A binder for this site on a CBS domain-containing protein has to cover hydrophobic side chains on neighbouring helices while accommodating the charged and polar residues around them. All structures and mutation effects here are inferred from computer predictions, not measured.

The target sequence is: MNAKEKVIKVNEVMTPEVKTIDGLATVAEAIQSMKEKKYGALIVDRRDEHDEYGFITVQGIARHVIENNLSPERVHVYEVMNKPVLSVRPDMNIRYAIRLLEQIDHGRALVIKDGKAVGIVTMYDMVIHYMDSNA

The starting minibinder is: SDEKILKALRKALKKFLKDTIKFLEKKLKSDPKNPKRIKEIIKIAKKALKFVDDMNPAQIEFTVDVMKLLLQ

Predicted starting complex, target first:
């Protein structure tokens, strides 16, 4: 009898240790990094503790650079990235993280602990684990 | 020559983009999981196709890399 729901935390379903890139890197360099890791996105590092993390995706690069026929060696990551990025705590119950992302129509969030990016969590991963735990 | 090589690269990219668009349009007919993403990729490929004759070799390689990442 499953009368009691299990609490699943963000850090249990997140992708930890996600690769970062400097905002001053070129989009050419970003694409090389994405190819090497077979990921379509990178976290963009803060410049200091008063800055915010950014997020850059292959889709964003395609829209900004390819659709406008720009030179990938002359366009920097900071020109294309999304910043700031929605963040959640690693100890947040995924029920509430799902609700938050749904409310703002976002597909993913950074996971931040003590001001430092520790992972990425997606709506898909949270929903799948939530459904499995309640089935 | 460099001009002949560039012409060959542009021709290859045009074929790659056209084949990609054809493949993705066929995939849309099969009620795919994420049709909005597929439509966006088609749009990007169609826009790239308009610029191929203005691309240098670095832009050509970059475009192939970006398209391959979008397709995985």
């Amino acid at each position: 009898m499953n009368a009691k729901e299990k609490v699943i935390k963000v850090n249990e379903v997140m992708t930890p240790e996600v690769k970062t890139i400097d905002g001053l890197a070129t989009v050419a360099e970003a694409i090389q990094s994405m190819k090497e890791k077979k990921y379509g996105a990178l976290i963009v590092d803060r410049r200091d503790e008063h800055d915010e993390y950014g997020f850059i995706t292959v889709q964003g690069i395609a829209r900004h650079v390819i659709e406008n026929n720009l030179s990938p060696e002359r366009v920097h990551v900071y020109e294309v990235m999304n910043k700031p990025v929605l963040s959640v705590r690693p100890d947040m119950n995924i029920r509430y993280a799902i609700r938050l992302l749904e409310q703002i129509d976002h597909g993913r969030a950074l996971v931040i602990k003590d001001g430092k990016a520790v992972g990425i969590v997606t709506m898909y991963d949270m929903v799948i684990h939530y459904m499995d735990s309640n089935a | 020559s460099d001009e002949k090589i560039l012409k060959a690269l542009r021709k290859a990219l045009k074929k790659f983009l056209k084949d990609t668009i054809k493949f993705l349009e066929k995939k849309l007919k099969s009620d795919p999981k994420n049709p909005k993403r597929i439509k966006e990729i088609i749009k990007i490929a169609k826009k790239a196709l308009k610029f191929v004759d203005d691309m240098n070799p670095a832009q050509i390689e970059f475009t192939v890399d970006v398209m391959k990442l979008l397709l995985q």

Each candidate is built from, and compared with, the best design so far, called the template. Mutations are always in the binder and carry forward only when their candidate becomes the template.

The first candidate, M55Y with Q59L, is far less likely to bind, by the model. In the template, loop residue M55 grazes target N69, and Q59 on helix 3 hydrogen-bonds to it. Leucine's side chain cannot make that bond, a plausible cost, but the candidate has no reliable bound structure to inspect.

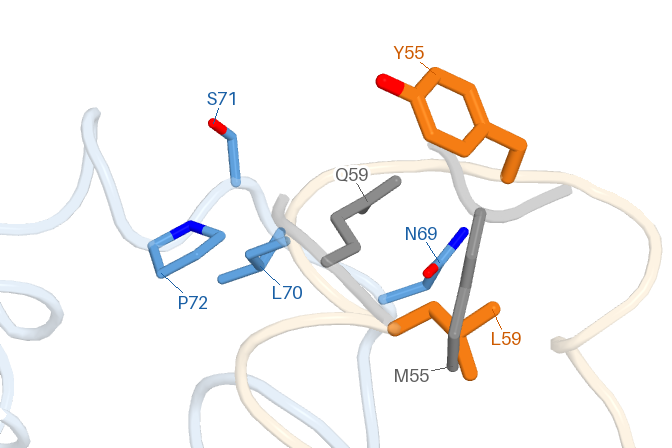
Q59L and M55Y are overlaid on the template's pose, with old side chains gray, new ones orange and target N69, L70, S71 and P72 blue. Each close-up shows one of several predicted models, with close polar atoms joined by dashes; the text follows the consensus of the predictions, so the two can differ.

Combining E40H, K47M and A58T gives a predicted weaker binder. Position 40 trades a salt bridge with target R63 for packing against target Q59. M47 still touches target E67 but lacks lysine's complementary charge, while T58 makes fuller contact with target E73. Their separate effects are unresolved.

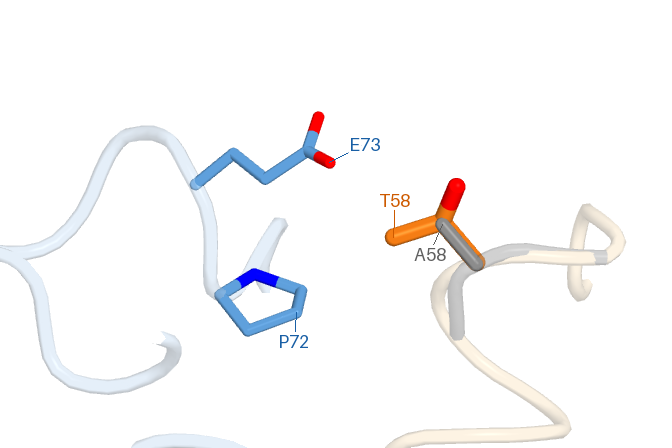
A58T is shown beside target P72 and E73.

With K43R and F51K, predicted binding becomes much less likely. The template's K43 only brushes target E67, whereas F51 rests against target N69. Replacing that broad ring with a flexible, charged chain may remove support for helix 2, although the model cannot place this candidate with confidence.

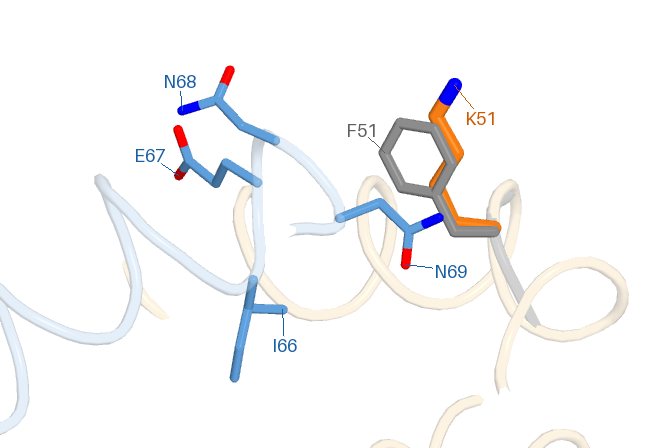
F51K is overlaid on the template's pose near target I66, E67, N68 and N69.

R37K, F62L and Q72L together are expected to weaken binding. The template's F62 spreads across target V27, A28, I31, I61, V65, I66 and P72; the shorter leucine reaches only I31, V65 and P72. At the binder's end, L72 touches target K38 without glutamine's hydrogen bond to its backbone, and K37 loses a marginal contact with target Q59. Any of these losses could contribute.

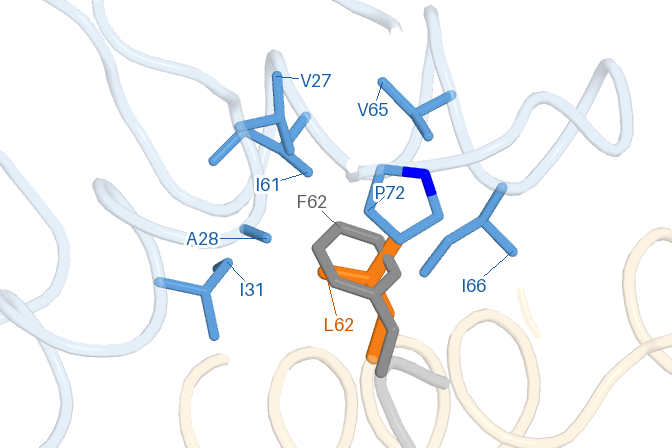
F62L appears among target V27, A28, I31, I61, V65, I66 and P72.

The pair E40S and E61K is more likely to bind, by the model, and becomes the template. S40 gives up the salt bridge to target R63, and position 61, previously without a stable contact, now puts a positive charge near target K35. Both look unfavorable, so the contacts do not explain the gain.

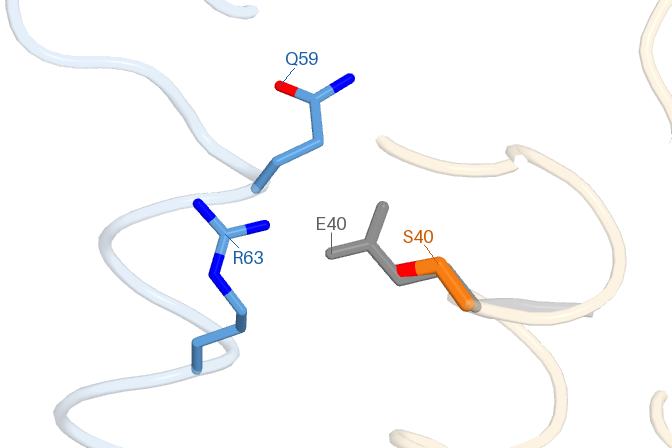
E40S is shown with target Q59 and R63.

L9Q, M55Q and T63N yield an expected stronger binder, and all three are kept. Q55 hydrogen-bonds to target N69, which methionine only grazed; pairing two amides is a plausible benefit, though it is not isolated here. N63 preserves threonine's contact with target I66, which binder I44 now also reaches. Position 9, on helix 1, stays outside the interface.

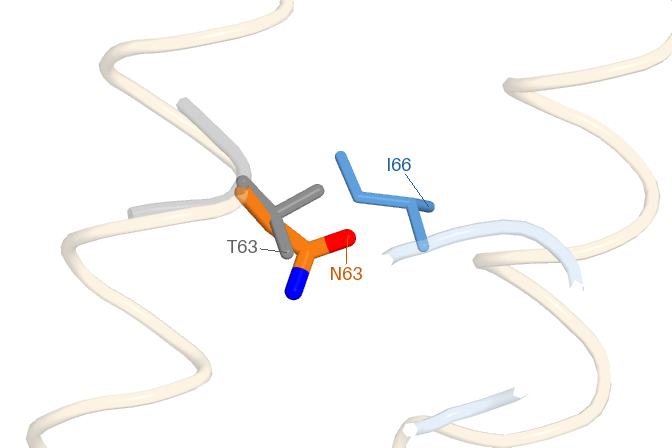
T63N is shown next to target I66.

Adding K50E and V66T leaves predicted binding essentially unchanged, so the template stays. Position 50 has no lasting target contact either way. Threonine, branched and sized like valine, retains target I31, A62 and I66 but loses V58. New hydrogen bonds, from binder R37 to target Q59 and binder K61 to target Q32, may compensate.

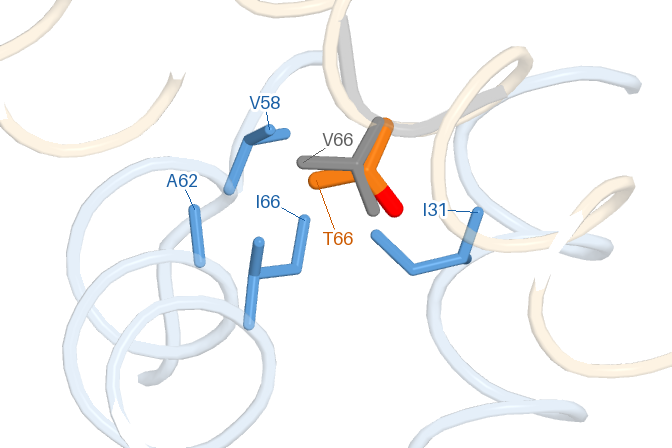
V66T faces target I31, V58, A62 and I66.

The model rates the K43E and F51G candidate far less likely to bind. Glycine leaves almost nothing of the ring's contact with target N69. Binder Q55 also loses its hydrogen bond there, and binder I44 leaves target I66, suggesting that F51 supports its neighbours. However, position 43, which brushed target E67, now carries the same charge as that residue and may share responsibility.

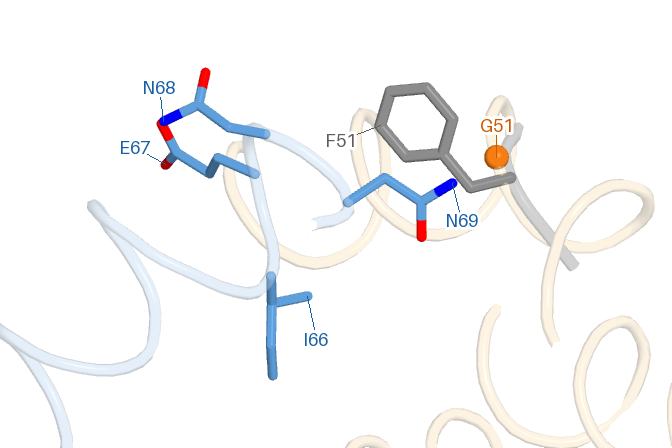
F51G is shown alongside target I66, E67, N68 and N69.

R37S with V66Y is expected to be a much weaker binder. The template's R37 scarcely reaches target Q59, but V66 nestles among target I31, V58, A62 and I66. Tyrosine is probably too large for that space, though no dependable complex emerges to confirm it.

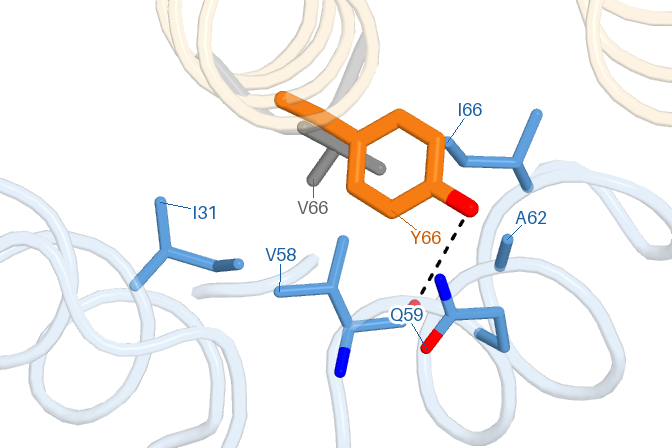
V66Y is overlaid on the template's pose among target I31, V58, Q59, A62 and I66.

D2A and F62M raise the modelled likelihood of binding and join the template. M62 keeps target I31, V65, I66 and P72 while giving up the ring's other contacts. Binder K47 gains a salt bridge to target E67, A58 meets target E73, and binder Q59 bonds to the backbone of target N69. Meanwhile, binder I44 and L69 lose target I66 and I31, respectively. Flexible methionine may let the helices settle differently, but D2A could contribute despite making no target contact.

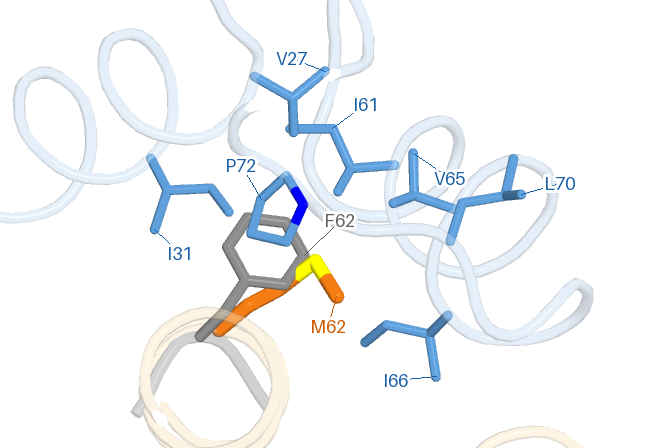
F62M appears among target V27, I31, I61, V65, I66, L70 and P72.

Introducing S40A, L69A and Q72Y weakens predicted binding. Shortening binder L69 keeps target V58 but loses target M34, and Y72 abandons the hydrogen bond to the backbone of target K38. Since S40 hardly touched target R63, a looser end of helix 3 is the likelier explanation.

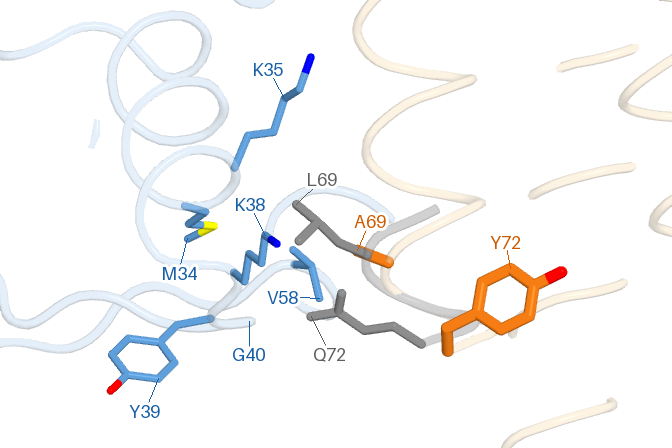
L69A and Q72Y are shown with target M34, K35, K38, Y39, G40 and V58.

A candidate carrying A58M and Q59K is less likely to bind, by the model. M58 retains target E73 but loses alanine's contact with target P72. K59 still bonds to target N69, yet misses the backbone of target L70. This loop may prefer a small residue beside glutamine, whose amide can both donate and accept hydrogen bonds.

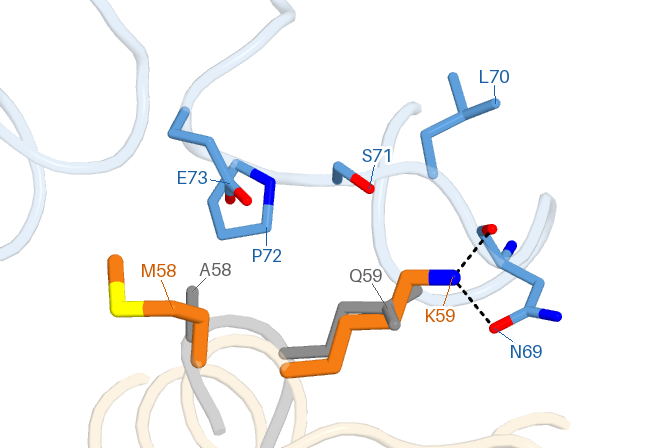
Q59K and A58M lie along target N69, L70, S71, P72 and E73.

I44Y, K47L and Q72H make for an expected weaker binder. Y44 keeps target A62 but exchanges target E67 for R63. L47 touches target E67 without the salt bridge, and H72 only skims target K38 instead of bonding to its backbone. The lost polar interactions are reasonable suspects.

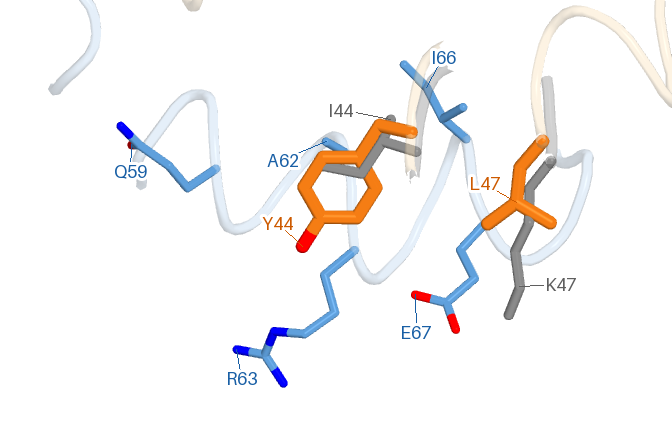
I44Y and K47L are shown with target Q59, A62, R63, I66 and E67.

After K47H and M62Y, the computed likelihood of binding falls sharply. H47 replaces the salt bridge to target E67 with a hydrogen bond. Y62 reaches target A28 and bonds to target E73 but leaves target V65 and I66, while binder A58 and Q59 lose target E73 and S71, respectively. The hydroxyl may draw the ring away from the hydrophobic patch.

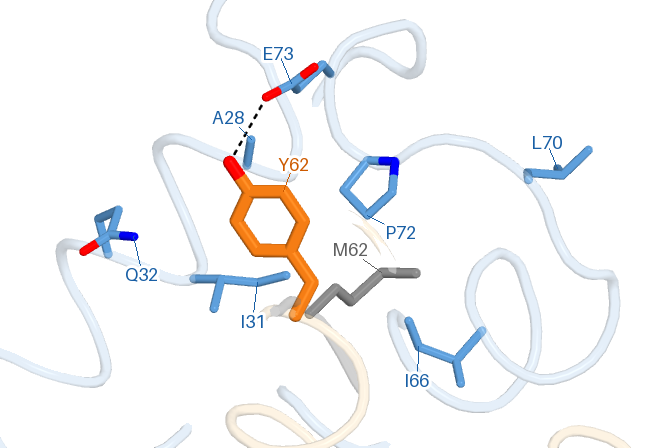
M62Y appears among target A28, I31, Q32, I66, L70, P72 and E73.

Pairing A58V with V66F makes binding far less likely, by the model, and leaves the binder's placement uncertain. The template's A58 fits against target P72 and E73, and V66 sits between the target's helices. Both mutations add hydrophobic bulk, so crowding is a plausible cause, as with V66Y.

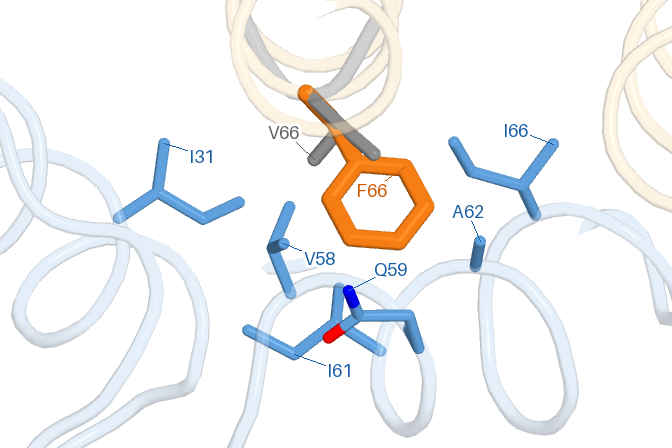
V66F is overlaid on the template's pose near target I31, V58, Q59, I61, A62 and I66.

A58R plus K61Y is predicted to bind much more weakly. Arginine may not fit where alanine meets target P72 and E73. Tyrosine removes the like charge near target K35, but also replaces a lysine that hydrogen-bonds to target Q32. Without a trustworthy pose, either explanation is tentative.

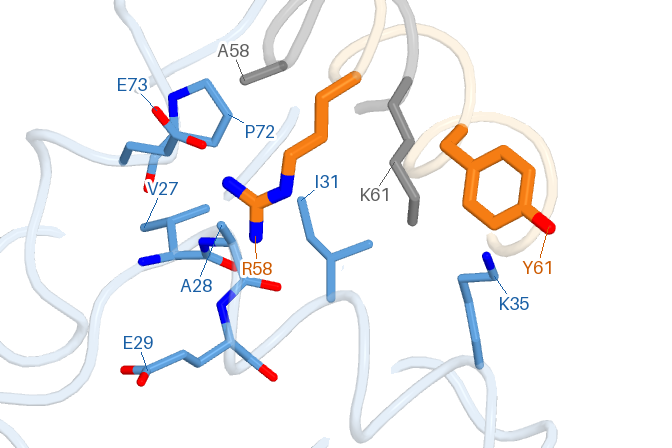
K61Y and A58R are overlaid on the template's pose near target V27, A28, E29, I31, K35, P72 and E73.

The best design carries D2A, L9Q, E40S, M55Q, E61K, F62M and T63N. Its interface is confidently modelled, and it is expected to be a much stronger binder than the start.

Its sequence is: SAEKILKAQRKALKKFLKDTIKFLEKKLKSDPKNPKRIKSIIKIAKKALKFVDDQNPAQIKMNVDVMKLLLQ

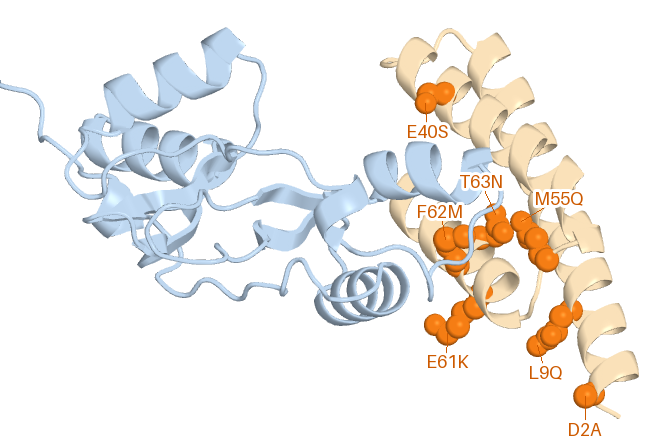
The final complex shows the target in pale blue and the binder in pale orange, with mutated side chains as orange spheres.

For this target, the predictions favor a hydrophobic face on binder helix 3 with carefully sized side chains. That means flexible methionine at 62 against target I31, V65, I66 and P72, a small branched residue at 66, and leucines at 69 and 70 over target V58.

Around that face, they favor binder Q55 and Q59 hydrogen-bonding to the loop around target N69, alanine at 58 beside target P72, and Q72 reaching the backbone of target K38. Binder D65, never varied, pairs with target K35. Helix 2 supplies I44 against target A62, a positive K47 for target E67, and the F51 ring against target N69.

Because mutations always come in groups here, the cautions are inferences: avoid aromatics at binder position 66, tyrosine at 62, bulk at 58, loss of the ring at 51, and replacement of the glutamines at 59 and 72.